# Interface mutations in a helical minibinder against a hemerythrin domain

The starting design is a 92-residue minibinder that lays two helices across a largely helical face of its target, a hemerythrin domain-containing protein from Pseudomonadota.

Target sequence: MTTKQSAGGKDALALLREDHANVKKAFAEFEELGDRAYVGKKRLAEEICKDLELHTRIEEEIFYPAVRRALKDAAPLLDEALVEHGSAKTLIKQIQGMDASAELFDATVKVLSEYIDHHVKEEEQEMFPLVRKTDLDLKVLGEELFARKQKLA

Starting design: KKPPKPPKKKKKKKKKLEKKMLKRLKSFKKFLKSQIKKIRKALKALKKKPKSNPKVSPKELKEAYKLLEFLYKLYNKYKKLYNRLKRRLRRR

Folding the sequences together gives this model.
């Protein structure tokens, strides 16, 4: 009975907030796993990393260029967000190359979790309010993001 | 071309937002420093394990060093951002 993909994503910001909430929930689920639940930990961490790669990709290909074009004053925020995406991808690559039993696996996932939380808060609290004030058609942009995400998944 | 006039009724709104940013930067900077300490401790423990221990590998050591280097770069970046914003707010 769930219509998860269409229900939350009417406009671009709602769709991105849904992705942010889903990733936050997944990190919380990771922290609930037992210390020796290596199969579950690896599976969930890989899912988180895949979801983040997809999310950052649609932002970089569609969302950020649209915002940069519509709001010249957003350029510093967008530049910072792109740097943060690069940093997150470095952590993602490290996690993907690690065995879940490795001593630093949990710590590396925790660093990614806190870094993503920081990045998401900057987007939602600083960038999104500015985007809301533009004349961007956020429904059309949301449709583009959704379609791209479906194609890449 | 003349420099812009000094701000007069510039925003309480902008200053309030910048104070929130400063608190977030301070908290994240502190988190990064804490993680650096944790990783250094874990790296030290990894180096003391016998080479025949199945949990320890050269790959694992390499990953630890890369993570530590990444965290130092990130910490220094956010330290600079924090200091710049803090200085800007004091001039206001």
């Amino acid at each position: 009975m769930t219509t998860k993909q269409s229900a939350g994503g009417k406009d671009a910001l709602a769709l991105l907030r849904e992705d942010h909430a889903n990733v936050k929930k997944a990190f919380a689920e990771f922290e609930e796993l037992g210390d020796r639940a290596y199969v579950g930990k690896k599976r969930l961490a890989e899912e988180i990393c895949k979801d983040l790669e997809l999310h950052t990709r649609i932002e970089e290909e569609i969302f950020y260029p649209a915002v940069r074009r519509a709001l010249k004053d957003a350029a510093p925020l967008l530049d910072e967000a792109l740097v943060e995406h690069g940093s997150a991808k470095t952590l993602i690559k490290q996690i993907q190359g690690m065995d879940a039993s490795a001593e630093l696996f949990d710590a590396t996932v925790k660093v990614l979790s806190e870094y993503i939380d920081h990045h998401v808060k900057e987007e939602e609290q600083e960038m999104f309010p500015l985007v809301r004030k533009t004349d961007l058609d956020l429904k059309v942009l949301g449709e583009e993001l959704f379609a791209r995400k479906q194609k890449l998944a | 071309k003349k420099p812009p006039k000094p701000p007069k009724k510039k925003k309480k709104k902008k200053k309030k937002l910048e104070k929130k940013m400063l608190k977030r930067l301070k908290s994240f900077k502190k988190f990064l420093k804490s993680q650096i300490k944790k990783i250094r401790k874990a790296l030290k423990a990894l180096k003391k394990k016998p080479k025949s221990n199945p949990k320890v590998s050269p790959k694992e050591l390499k990953e630890a060093y890369k993570l530590l280097e990444f965290l130092y770069k990130l910490y220094n970046k956010y330290k600079k951002l924090y200091n710049r914003l803090k200085r800007r707010l004091r001039r206001r």

The binder's first helix runs from target Glu126, past Tyr115 and Val111, to Leu104. Its second returns from the target loop around Gly97 toward Glu80 and Glu84. All structures and binding outcomes here are computed, not measured.

## Step 1: L17H

Binder Leu17, on the first helix, only grazes target Glu126. When L17H is introduced, predicted binding declines. The variant has no reliable placement, so contacts cannot explain the loss, and the starting sequence remains the working design.

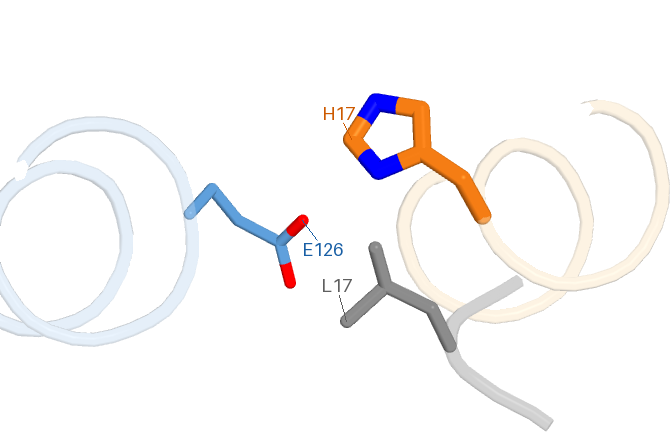
L17H beside target Glu126, with the old side chain gray, the new one orange and the target blue. Dashes in these pictures mark polar contacts in a single prediction; only those that persist from model to model count as bonds in the text.

## Step 2: R24K, K55Y and L74Y

Binder Arg24 hydrogen-bonds to target Gln125 and forms a salt bridge with Glu126, while Lys55 brushes target Ser101 and Leu74 rests on target Tyr115. Once these mutations are made, the binder is expected to grip more loosely. Its position becomes uncertain. Lysine may not reproduce arginine's branched hydrogen bonding, although either tyrosine could also be responsible.

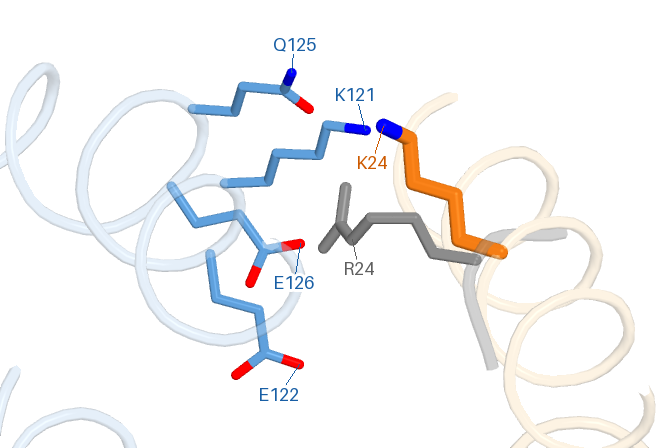
R24K, overlaid on the earlier pose, near target Lys121, Glu122, Gln125 and Glu126.

## Step 3: Y78L

Binder Tyr78 hydrogen-bonds to target Glu84 and His118 and lies against Tyr115 and His118. With leucine swapped in, the design ends up a weaker predicted binder. No convincing complex emerges, plausibly because leucine supplies neither the ring nor the hydroxyl that suits this partly polar patch.

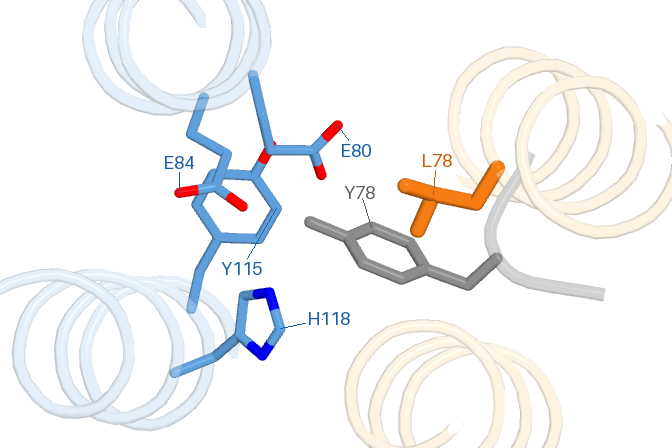
Y78L among target Glu80, Glu84, Tyr115 and His118.

## Step 4: L74I and Y78Q

Binder Leu74 and Tyr78 both lean on target Tyr115. Compared with the working design, the double variant is predicted to bind more weakly. It finds no dependable orientation. Polarity alone may be insufficient at position 78, though the effect of isoleucine cannot be separated.

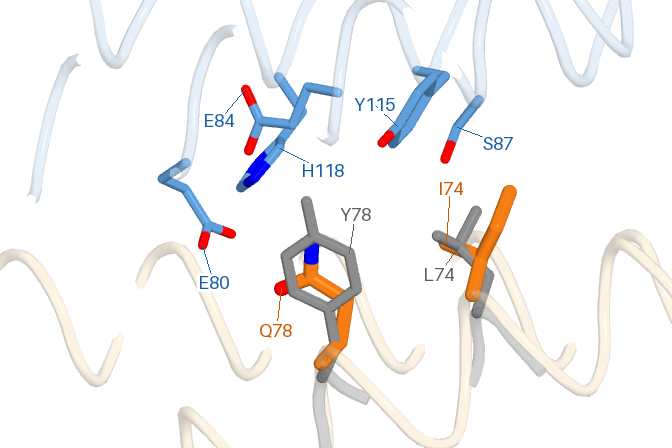
Y78Q and L74I, overlaid on the earlier pose, with target Glu80, Glu84, Ser87, Tyr115 and His118.

## Step 5: E63H and K77I

Binder Glu63 skims target Gln94, and Lys77 pairs with target Glu80. The variant is dropped, as its modelled binding is worse. Its docking is unresolved, but leaving the Glu80 carboxylate without a polar partner at position 77 is one possible cost.

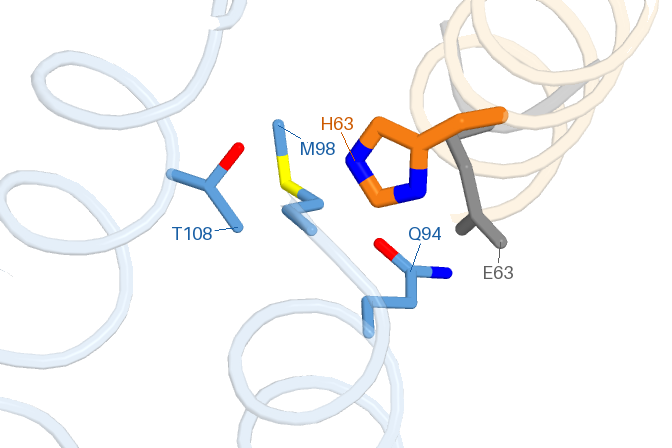
E63H near target Gln94, Met98 and Thr108.

## Step 6: K66Q

Binder Lys66 makes only glancing contact with target Gln94. For K66Q, the model expects binding to rise sharply, and the mutation joins the working design. Gln66 is just as peripheral, but binder Glu63 now settles against target Met98. Removing a charge from this lysine-rich helix may help it seat, although the contacts hardly explain so large a gain.

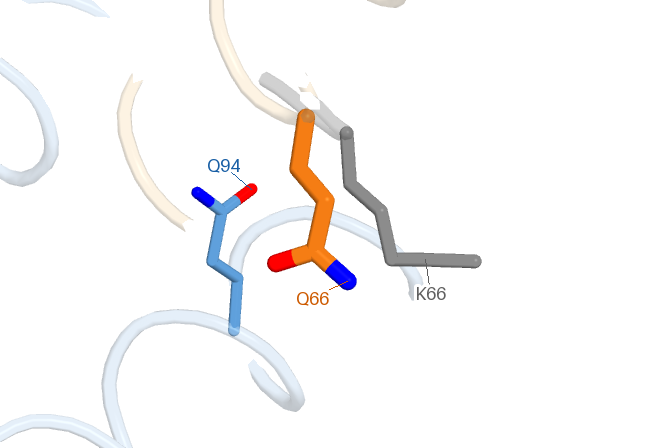
K66Q beside target Gln94.

## Step 7: M21R and K77H

Binder Met21 lies against target Glu126, and Lys77 forms a salt bridge with target Glu80. When both mutations enter the working design, predicted binding improves greatly, and both are retained.

Arg21 keeps the Glu126 contact and adds packing and a salt bridge with target Glu122, while His77 rests against target Glu80 and hydrogen-bonds to it. Binder Arg24 also reaches Glu122, and Tyr78 gains a hydrogen bond to target Tyr115. Arginine probably suits this acidic patch better than methionine, but neither mutation can be credited alone.

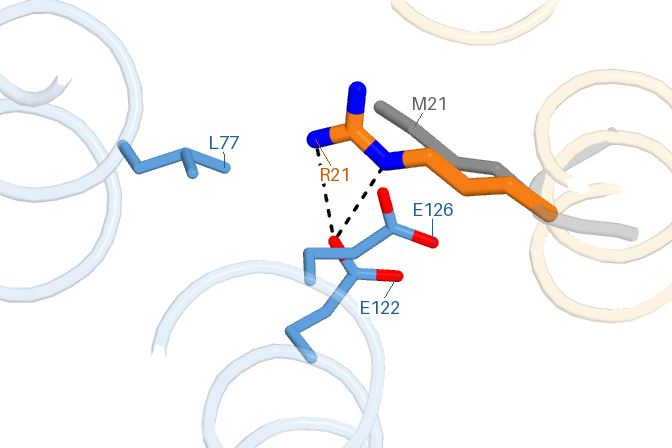
M21R with target Leu77, Glu122 and Glu126.

## Step 8: F28L

Binder Phe28 covers target Glu114, Tyr115 and His118. Once F28L is made, the predicted grip is about as tight as before, and the working design keeps phenylalanine. Leu28 retains only His118, and binder Lys59 loses a salt bridge to target Asp99. A smaller hydrophobic side chain apparently suffices here.

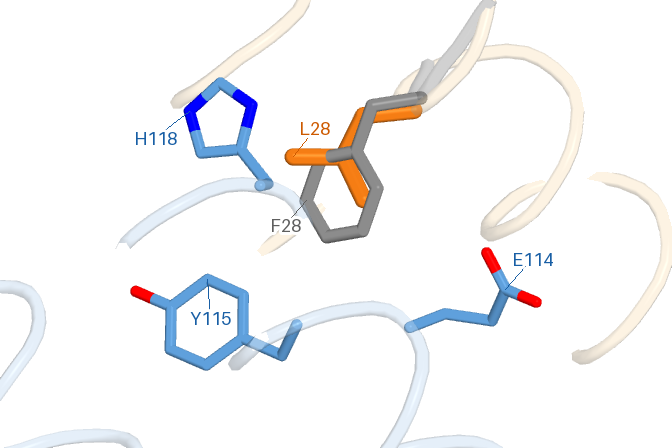
F28L against target Glu114, Tyr115 and His118.

## Step 9: F28G and L74Y

Binder Phe28 and Leu74 meet target Tyr115 from different helices. With glycine and tyrosine swapped in, the design ends up far weaker in predicted binding. Gly28 makes no lasting contact, whereas Tyr74 still meets Tyr115. Among other shifts, binder Phe31 leaves target Val111 and His77 loses its hydrogen bond to target Glu80. Glycine likely leaves a gap and loosens the helix, though the bulkier tyrosine may contribute.

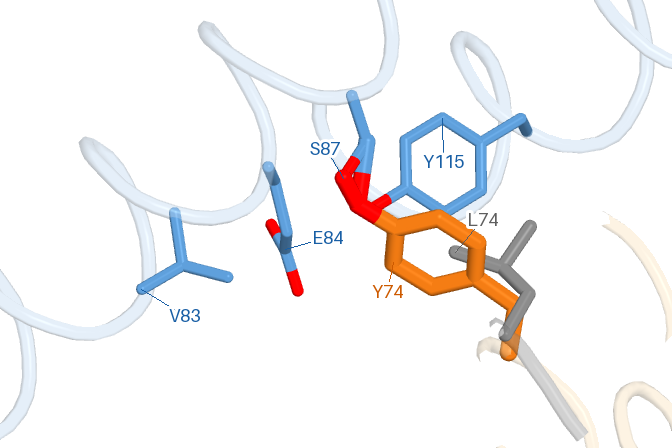
L74Y among target Val83, Glu84, Ser87 and Tyr115.

## Step 10: R24I, Q66M and L71G

Binder Arg24 engages target Lys121, Glu122, Gln125 and Glu126, while Gln66 brushes target Gln94 and Leu71 sits on target Val111. Against the working design, this variant is computed to bind far more weakly. No trustworthy arrangement results. Losing both salt bridges and hydrophobic packing could account for this, but the individual costs are unknown.

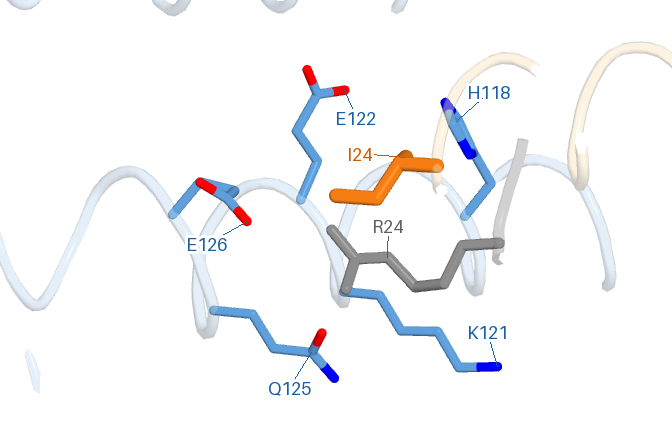
R24I near target His118, Lys121, Glu122, Gln125 and Glu126.

## Step 11: L67G

Binder Leu67 presses against target Thr108. The L67G variant is discarded, with much worse predicted binding. Gly67 merely grazes target Gln94, and binder Lys59 loses its links to target Gly97 and Asp99. Leucine therefore seems to brace this end of the second helix, through its bulk, its helical preference or both.

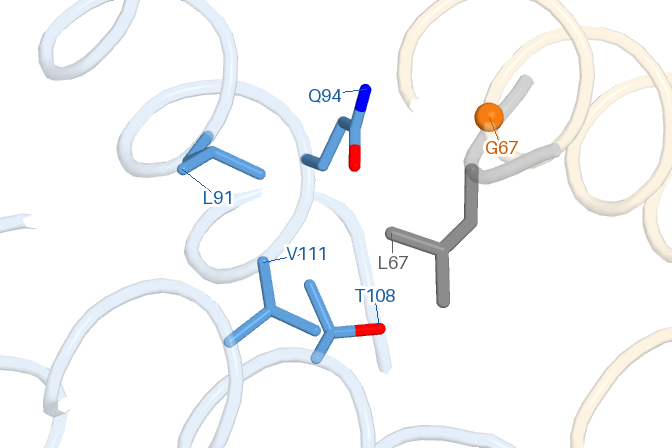
L67G with target Leu91, Gln94, Thr108 and Val111.

## Step 12: L17H, L25I and L81I

Binder Leu17, Leu25 and Leu81 lightly touch target Glu126, His118 and Glu80, respectively. For this combination, the model expects binding to rise, and all three mutations are carried forward.

His17 lies against target Glu126 and hydrogen-bonds to it, while both isoleucines stay marginal. Binder Arg21 gains a salt bridge to Glu126 but loses packing against Glu122, Leu67 reaches target Val111, and Phe70 shifts from target Thr90 to Tyr115. Since L17H alone was unfavorable in the starting design, any benefit presumably depends on the accompanying or intervening mutations.

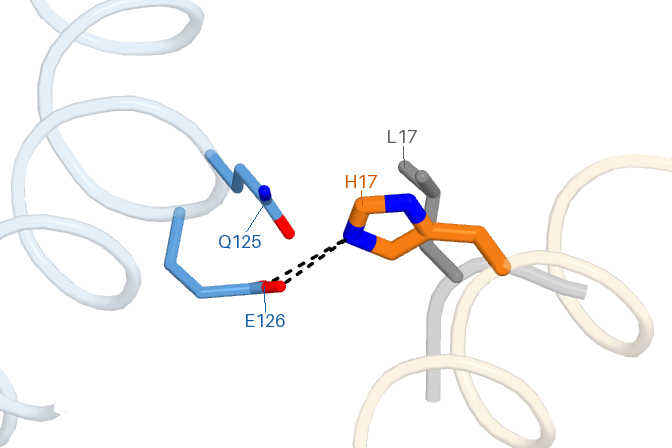
L17H beside target Gln125 and Glu126.

## Step 13: E63D and Y78A

Binder Glu63 contacts target Met98, while Tyr78 hydrogen-bonds to target Glu80 and Glu84 and rests on Tyr115 and His118. When the pair is introduced, predicted binding declines. Asp63 makes a backbone hydrogen bond with target Gln94, but Ala78 has no persistent partner. Loss of the tyrosine is a likely cause, consistent with Y78L, although the shorter acid may also matter.

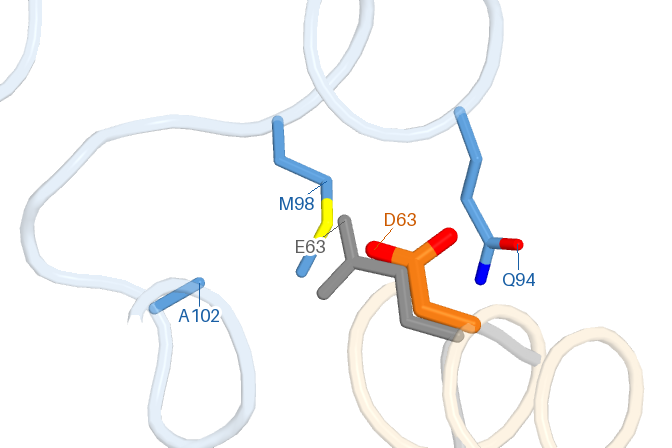
E63D near target Gln94, Met98 and Ala102.

## Step 14: R24F, E63N and F70Y

Binder Arg24 bridges target Glu122 and Glu126, Glu63 meets target Met98, and Phe70 nestles among target Ser87, Leu91, Val111 and Tyr115. Once all three are replaced, the expected grip is far looser. The binder cannot be placed with confidence. Removing arginine's charge or forcing a hydroxyl into a mostly nonpolar site could each contribute.

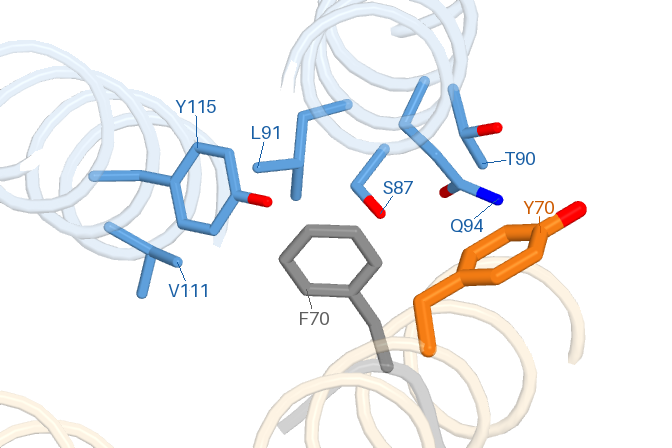
F70Y among target Ser87, Thr90, Leu91, Gln94, Val111 and Tyr115.

## Step 15: E63A and L67A

Binder Glu63 lies on target Met98, and Leu67 on target Thr108 and Val111. With alanines swapped in, the design ends up a much weaker predicted binder. Ala63 loses steady contact, Ala67 only skims target Gln94, and binder Phe70 leaves Val111. Because alanine favors helices, the result suggests that side-chain bulk matters here, in keeping with L67G.

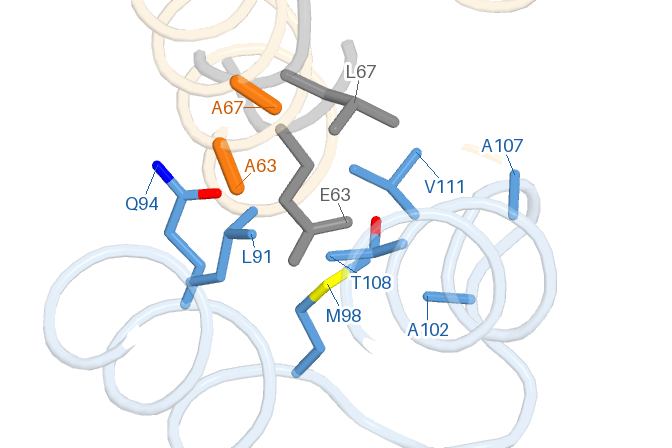
L67A and E63A with target Leu91, Gln94, Met98, Thr108 and Val111.

## The resulting design

The best design is that of step 12, carrying L17H, M21R, L25I, K66Q, K77H and L81I. It is predicted to bind far better than the start, with a confidently modelled interface.

Final sequence: KKPPKPPKKKKKKKKKHEKKRLKRIKSFKKFLKSQIKKIRKALKALKKKPKSNPKVSPKELKEAYQLLEFLYKLYNHYKKIYNRLKRRLRRR

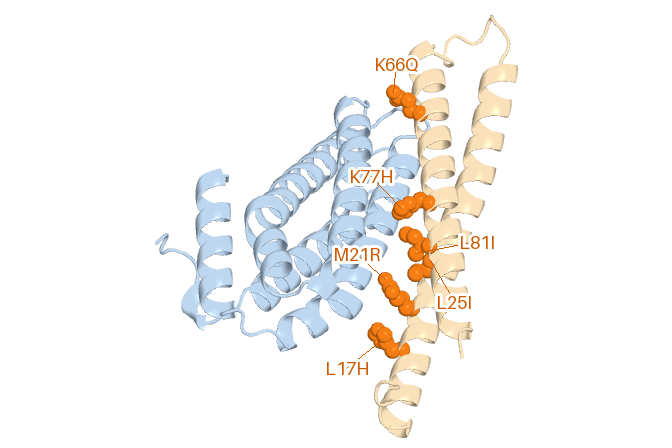
The final complex, with the target pale blue, the binder pale orange and side chains that differ from the start as orange spheres.

## What the target asks of a binder

The predictions favor a hydrophobic center flanked by polar contacts. Binder Phe28, Phe31, Leu67, Phe70, Leu71 and Leu74 cover the surface around target Val111 and Tyr115. Position 67 appears to need a substantial nonpolar side chain, whereas position 28 accepts leucine.

Facing target Glu122 and Glu126, the favored design has arginines at 21 and 24, with histidine at 17 tolerated only alongside other mutations. Facing target Glu80 and Glu84, it has histidine at 77 and tyrosine at 78, both combining packing with hydrogen bonding. At peripheral position 66, glutamine is strongly preferred to lysine.

The predictions argue against trimming central side chains to glycine or alanine, and against replacing binder Tyr78. Replacing binder Arg24 also looks unfavorable, although that evidence comes entirely from combined mutations.